The target is the N-terminal domain of the co-chaperone DjlA from an archaeon, and the binder is a 78-residue minibinder. Structures and binding outcomes alike are computed here, not measured: every verdict on binding comes from a model's score of a predicted interface.

Target sequence: MLHDIIHDMEPDERFRYAQLLGHLASVDNNISRVEMAFYEQRLGATLLAPERREQLRAQLNQTLNLDTHLAKMKPRSIKMALRDICLMTMADREIDDSERAVLHKVAQAAGLSASHVDNLLKWTIKGFHWMQEGYDALDIYPGLS

Starting design: WRKKIIRIFLFWLLWEHKNIIRYVRRLLDEADDEDDDDDGGSGGRSRRRRRYLRELLRELERDFRLILRLAEEVLRED

Here is the predicted structure of the unmutated complex.
Amino acid sequence: MLHDIIHDMEPDERFRYAQLLGHLASVDNNISRVEMAFYEQRLGATLLAPERREQLRAQLNQTLNLDTHLAKMKPRSIKMALRDICLMTMADREIDDSERAVLHKVAQAAGLSASHVDNLLKWTIKGFHWMQEGYDALDIYPGLS
Amino acid sequence: WRKKIIRIFLFWLLWEHKNIIRYVRRLLDEADDEDDDDDGGSGGRSRRRRRYLRELLRELERDFRLILRLAEEVLRED
Repeated sequence: MLHDIIHDMEPDERFRYAQLLGHLASVDNNISRVEMAFYEQRLGATLLAPERREQLRAQLNQTLNLDTHLAKMKPRSIKMALRDICLMTMADREIDDSERAVLHKVAQAAGLSASHVDNLLKWTIKGFHWMQEGYDALDIYPGLS
Repeated sequence: WRKKIIRIFLFWLLWEHKNIIRYVRRLLDEADDEDDDDDGGSGGRSRRRRRYLRELLRELERDFRLILRLAEEVLRED
């Protein structure tokens, strides 16, 4: 995975990043177990106070005005959320055209073109394949414990 | 193919979370080793920081167990 810049962000930037991540993860309906595991990991990575992390969890099923929210975010925070959404969704499922359109809108708010998004999605697929090929080459398989 | 990727992804999530826990533990150890005068007034910020870090660490350890449970459920069905 790309190195994480979340620790370079101010606490409010990290909070808004997490709000965006949660919104994009739940845009259809419920969050899958894989998506929830990823969201919880990213929430821990924010190092925000427990109260703020609980606030974020409470917002997962709430409506967020995407345009208004993006206008409050710095481009680096939007880019981190975009990276993480691509990783999360490509690990669990394929992205349809409506989801891709949302990613393009998010990217545009950070000054990125549709071609940057397409390259990011290709990058995530290559990254997953690269990791799998490494484990296959050594004939090992990672365990959770 | 997809199931192998999900397994690697979940392992990576757990490994990254362990790194976060180790980082916070290091911050807490550094705070304890910085033996500032704690005669009340000037030591109050240092004590609040240590309490915050301990609480944060406890929360991260609970989150790790949650993430592990979710990952185990996903992999058992597969």

The starting design lies on the target as two helices. In helix 1, binder F9 sits among target residues M1, V34, F38, A91 and F128, while I8 covers M131, Q132 and Y135. Binder K4 and R7 reach the target's tail, where R7 packs on Y141 and hydrogen-bonds to the backbone of P142. In helix 2, binder L70 packs on R33, M36 and A37, and L68, A71 and L75 meet L144. Acidic binder residues face basic target ones: E59 pairs with R53, D63 with R57, and E73 and E77 with R33. Each variant below changes the template, meaning the best design so far, and replaces it only if it is predicted to bind better.

The opening variant is I5T, near the start of helix 1. It comes out level with the template in the prediction, so the template stays. I5 packs on target F128; T5 keeps that contact and adds a hydrogen bond to Q132. The new polar contact may offset the loss of greasy surface.

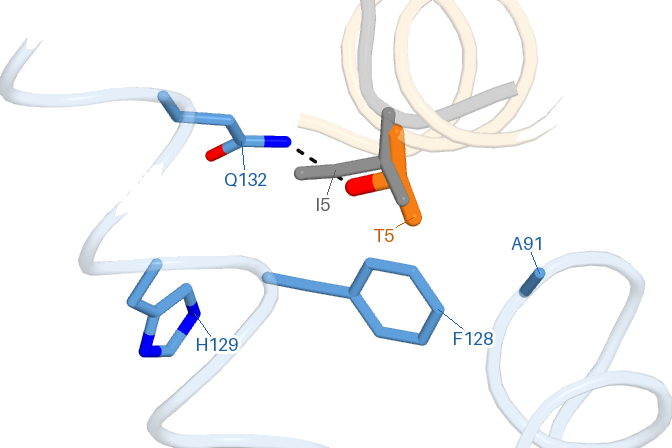
Close-up of I5T, with the old side chain gray, the new one orange and the target's A91, F128, H129 and Q132 blue. Each close-up shows one of several predicted models, with close polar atoms joined by dashes; the text counts only contacts that most of the models share.

Next comes R7L+I67Q+E72W+V74E, one change in helix 1 and three in helix 2. This variant is much less likely to bind, by the model, and the template is kept. R7 had held Y141 and P142, I67 had packed on E40 and Q41, and V74 on R33 and V34; E72 had only grazed L144. The model now places none of the four new side chains with confidence, so there are no new contacts to interpret. The loss belongs to the set, not to any one change.

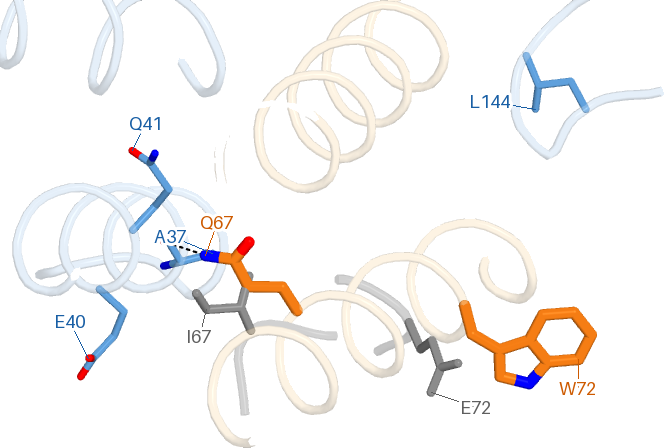
Close-up of I67Q and E72W, with the target's A37, E40, Q41 and L144.

A71T alters a small residue late in helix 2. The prediction shows no real change, and the template stands. A71 packs on target L144, whereas T71 has no lasting contact with the target. Binder F11 picks up L144 in this model, which may make up for it.

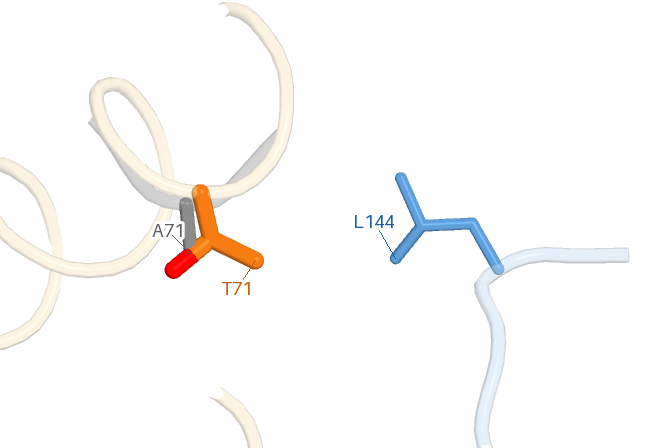
Close-up of A71T, with the target's L144.

L66Y puts an aromatic ring in the middle of helix 2. It is computed to be favorable, a plain gain, and becomes the new template. L66 packs on target E40 alone; Y66 packs on both E40 and M36, and neighboring I67 now also touches A37. The larger side chain probably helps by covering more of the target, and this change was made alone, so the predicted gain is its own.

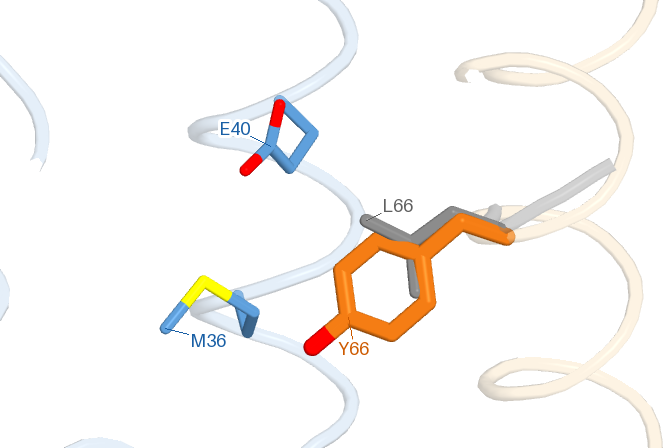
Close-up of L66Y, with the target's M36 and E40.

E16N+E59A removes an acidic side chain from each helix. The variant scores about even with the template, which is retained. E16 and N16 both make only slight contact. E59 had packed on target P50 and paired with R53; A59 keeps P50 but cannot form the salt bridge. Binder D63 now pairs with R53 instead, which may explain why so little is lost.

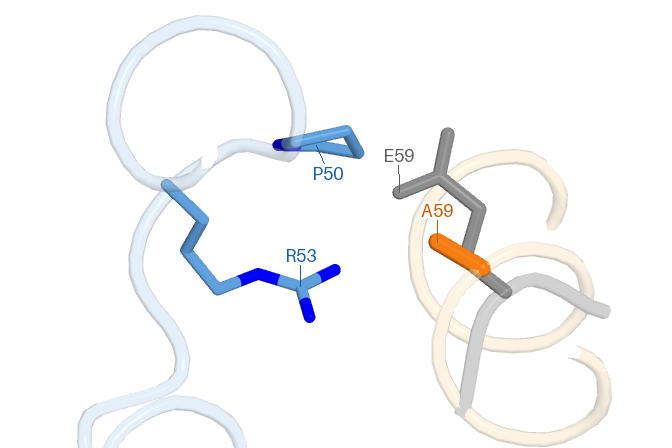
Close-up of E59A, with the target's P50 and R53.

I8M+I20N+L60I+Y66F combines two changes in each helix. A large predicted loss follows, and the template is unchanged. M8 keeps I8's contacts with M131, Q132 and Y135. N20 still packs on A45 and gains a hydrogen bond to the backbone of Q41, but loses G44. I60 only brushes G44, where L60 had packed, and F66 keeps E40 but loses M36. The weaker contacts in helix 2 may contribute, though they look small beside the size of the drop.

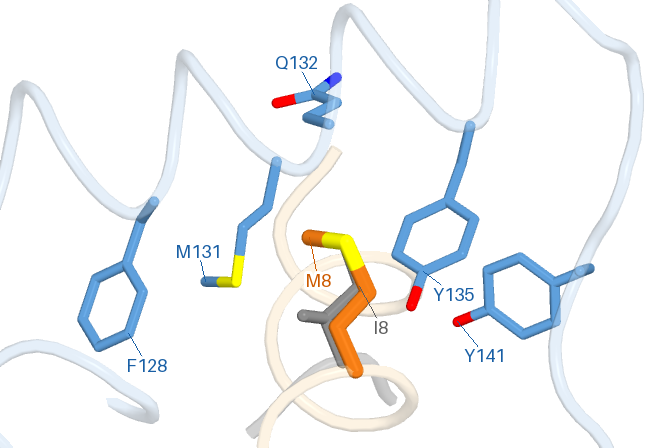
Close-up of I8M, with the target's F128, M131, Q132, Y135 and Y141.

E16K+K18A+E59R+Y66N changes charge at three positions and removes the ring at the fourth. By the model, this variant is less likely to bind, and the template carries on. K16 packs on Q41 but sits near R42, a like charge. A18 loses K18's hydrogen bond to the backbone of S145. R59 trades the salt bridge with R53 for one with E54, and N66 loses both M36 and E40. Lost contacts at 18 and 66 are a likely part of the cost, but the shares cannot be separated.

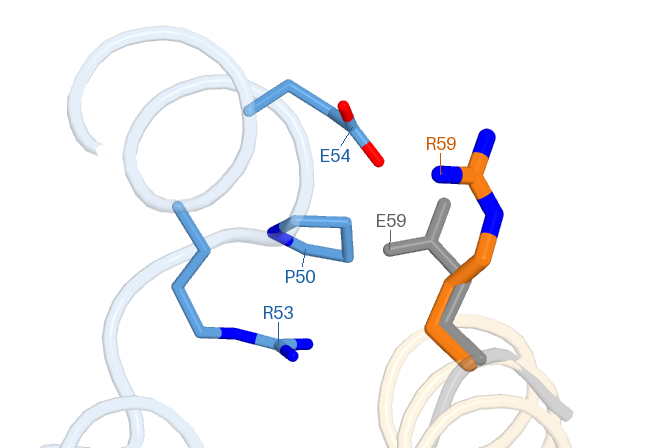
Close-up of E59R, with the target's P50, R53 and E54.

D63E+E73N adjusts two acidic positions in helix 2. The pair lands about where the template does, so nothing is carried forward. E63 pairs with both R53 and R57, where D63 had paired with R57, though it remains near E40, a like charge. N73 still packs on R33 but gives up its salt bridge. The added pairing at 63 may balance the one lost at 73.

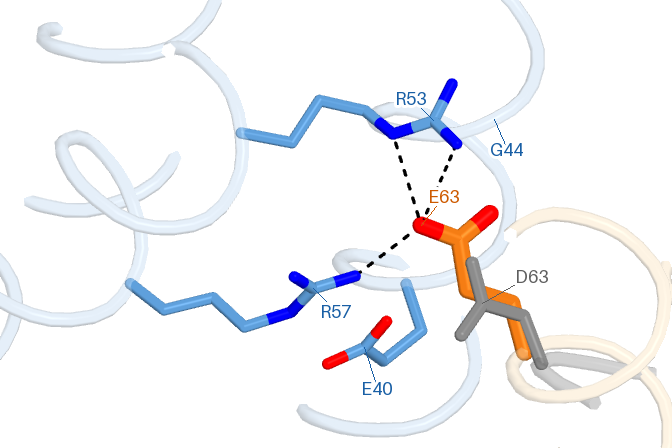
Close-up of D63E, with the target's E40, G44, R53 and R57.

L10Y+K18N+L56W+E72I mixes bulky, polar and greasy replacements across both helices. It falls far behind in the prediction, and the template remains. L10, L56 and E72 had made only light contact, while K18 had hydrogen-bonded to the backbone of S145. None of the four replacements is placed reliably, so the contacts cannot say which change does the harm.

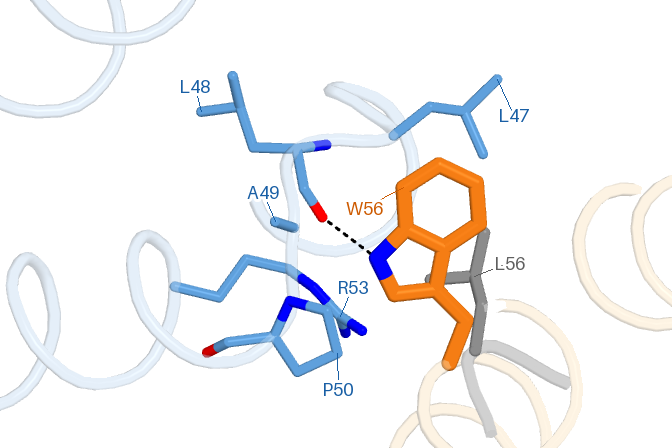
Close-up of L56W, with the target's L47, L48, A49, P50 and R53.

V24W, made alone, sets a large aromatic residue toward the end of helix 1. The model computes it to be unfavorable, a plain loss, and the template stays in place. V24 only grazes target L47, while W24 packs on it. More contact at this spot therefore does not mean a better prediction. Elsewhere, binder R2 loses its salt bridge with E94, but the contacts do not settle the cause.

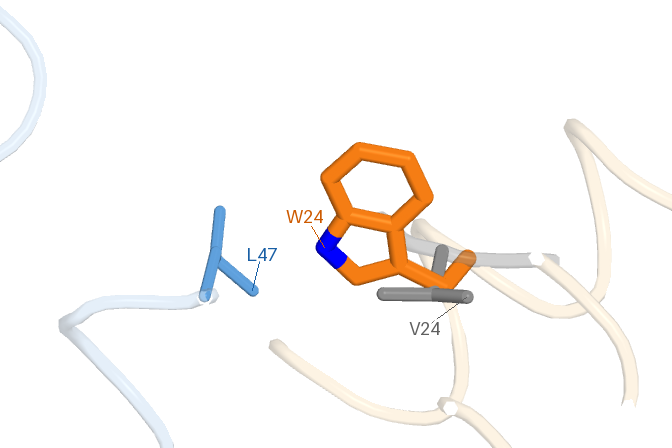
Close-up of V24W, with the target's L47.

L10F+L13I+L70G+L75D replaces four leucines, two in each helix. The variant is far less likely to bind, by the model, and is dropped. F10 gains packing on V34 and A37, and I13 keeps A37, F38 and Q41. In helix 2, G70 only touches R33, having lost M36 and A37, and D75 barely meets L144. Removing greasy side chains from greasy contacts is the likeliest reason, though the four changes are not tested apart.

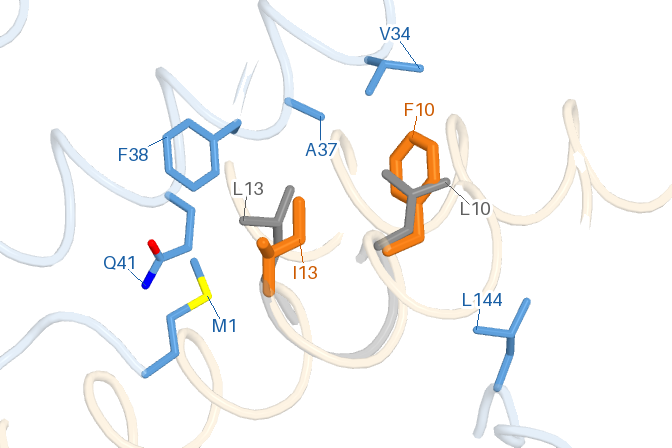
Close-up of L13I and L10F, with the target's M1, V34, A37, F38, Q41 and L144.

I6V trims one carbon from a side chain in helix 1. Its predicted binding matches the template's, and the template is kept. I6 lightly touches V34 and A91; V6 packs on D92 instead. Both are greasy and similar in size, which fits the small effect.

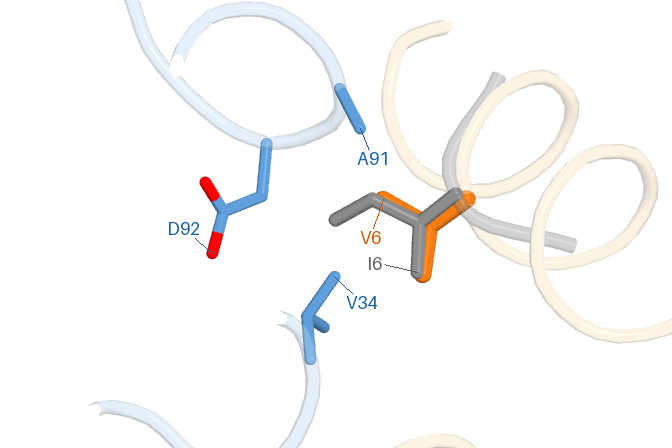
Close-up of I6V, with the target's V34, A91 and D92.

I6Y+I67L revisits position 6 with a bulkier residue and reshapes 67 in helix 2. The prediction drops steeply, and the template holds. Y6 packs on V34, but L67 only brushes A37, where I67 had packed on A37, E40 and Q41. Binder L13 also loses A37 and Q41, and K4 loses its salt bridge with D136. The weaker packing around A37 and Q41 may matter, but the two changes cannot be told apart.

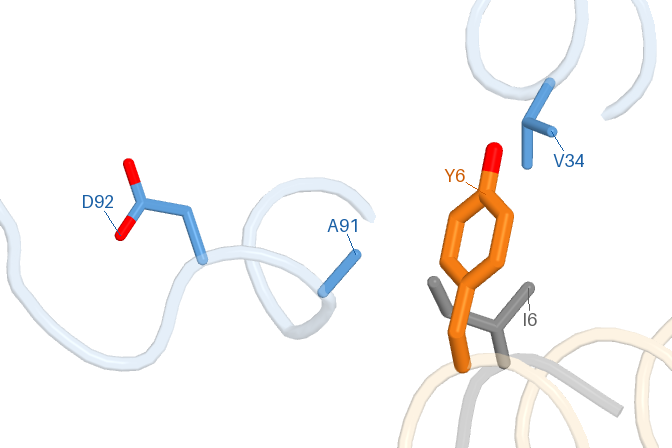
Close-up of I6Y, with the target's V34, A91 and D92.

L13T+E59S places a small hydroxyl-bearing residue in each helix. The pair comes out ahead in the prediction, plainly so, and becomes the new template. L13 had packed on A37, F38 and Q41; T13 keeps only Q41. S59 still packs on P50 and replaces the salt bridge to R53 with a hydrogen bond. Binder R2 and I6 now pack on D92, and L10 on V34. These new contacts may help, but which change earns the predicted gain stays open.

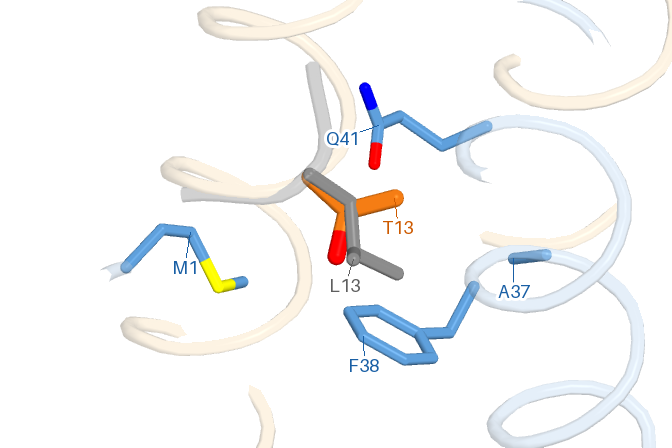
Close-up of L13T, with the target's M1, A37, F38 and Q41.

W1S+F11A+I20N+E55R trims two aromatic residues, makes position 20 polar and reverses a charge at 55. Another plain predicted gain makes this the new template. S1 grazes Q132 as W1 did, and A11 still packs on P142. N20 hydrogen-bonds to the backbone of Q41 while packing on G44 and A45. R55 packs on P50 and pairs with E51, where E55 had been an acid near an acid. That charge reversal is a plausible contributor, but credit belongs to the group.

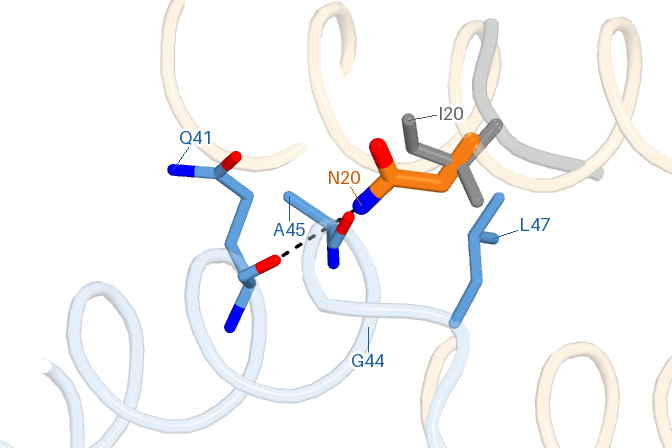
Close-up of I20N, with the target's Q41, G44, A45 and L47.

W12N swaps a large aromatic residue in helix 1 for a small polar one. There is no clear predicted difference, and the template is retained. W12 packs on M1, F38 and L87; N12 only skims M131 and Y135. A loss might be expected from that, and the contacts do not explain why none appears.

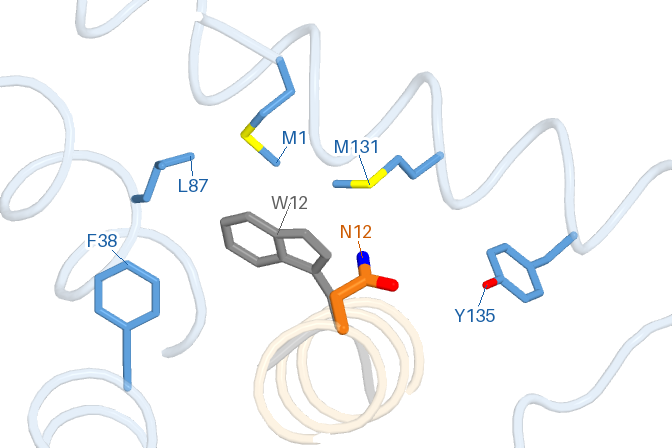
Close-up of W12N, with the target's M1, F38, L87, M131 and Y135.

H17Q exchanges one polar side chain for another in helix 1. The two designs are rated about equal, so the template is not replaced. H17 packs on Q41, while Q17 lightly touches E40, Q41 and G44. Both are polar and sit at the edge of the same patch, which fits the flat result.

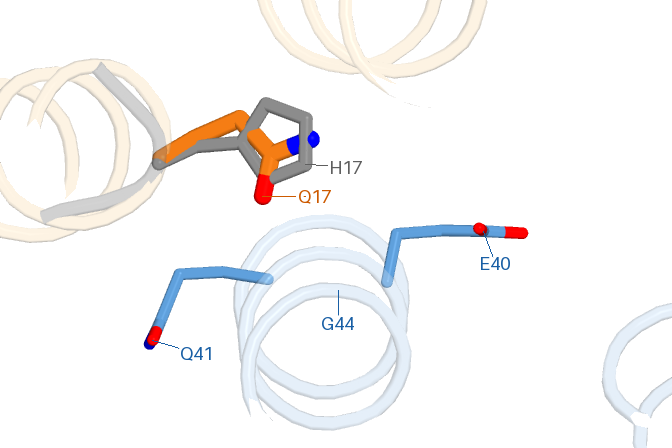
Close-up of H17Q, with the target's E40, Q41 and G44.

The best design overall is therefore the one carrying L66Y, L13T+E59S and W1S+F11A+I20N+E55R, and it is predicted to bind far better than the start.

Final design: SRKKIIRIFLAWTLWEHKNNIRYVRRLLDEADDEDDDDDGGSGGRSRRRRRYLRRLLRSLERDFRYILRLAEEVLRED

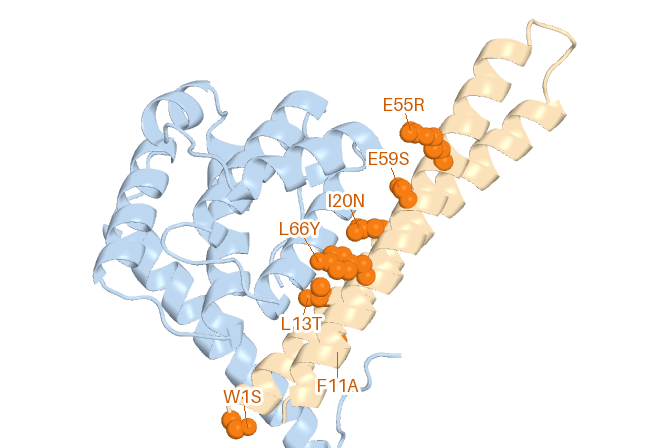
The whole final complex, with the target pale blue, the binder pale orange and the side chains that differ from the start shown as orange spheres.

What does this target want from a binder? The predictions favor two helices with a greasy core and selective polar contacts around it. In helix 1, F9 and I8 fill the surface formed by V34, F38, A91, F128, M131 and Y135, while K4 and R7 hold the tail at D136, Y141 and P142. In helix 2, I67 and L70 cover A37 and its neighbors, and L68 and L75 meet L144. Greasy side chains are the safer choice at 67, 70 and 75, since every replacement tried there sits in a variant with a large predicted loss, though always alongside other changes.

Position 66 has the clearest lesson: tyrosine beats leucine when changed alone, and the variants with phenylalanine or asparagine there fare worse, in mixed company. In the final model Y66 touches E40 but no longer M36, so that second contact is not a full explanation. Facing R53, position 59 tolerates alanine or serine, so its salt bridge looks replaceable. Near E51, a basic residue at 55 is reasonable. Asparagine at 20 appears in both a winning and a losing set, so it is permitted rather than proven.

Positions 5, 6, 12, 17 and 71 accept the modest or polar swaps tried singly. What the predictions advise against is tryptophan at 24, the one loss pinned to a single change, and, less certainly, polar or missing side chains where helix 2 packs on greasy target residues.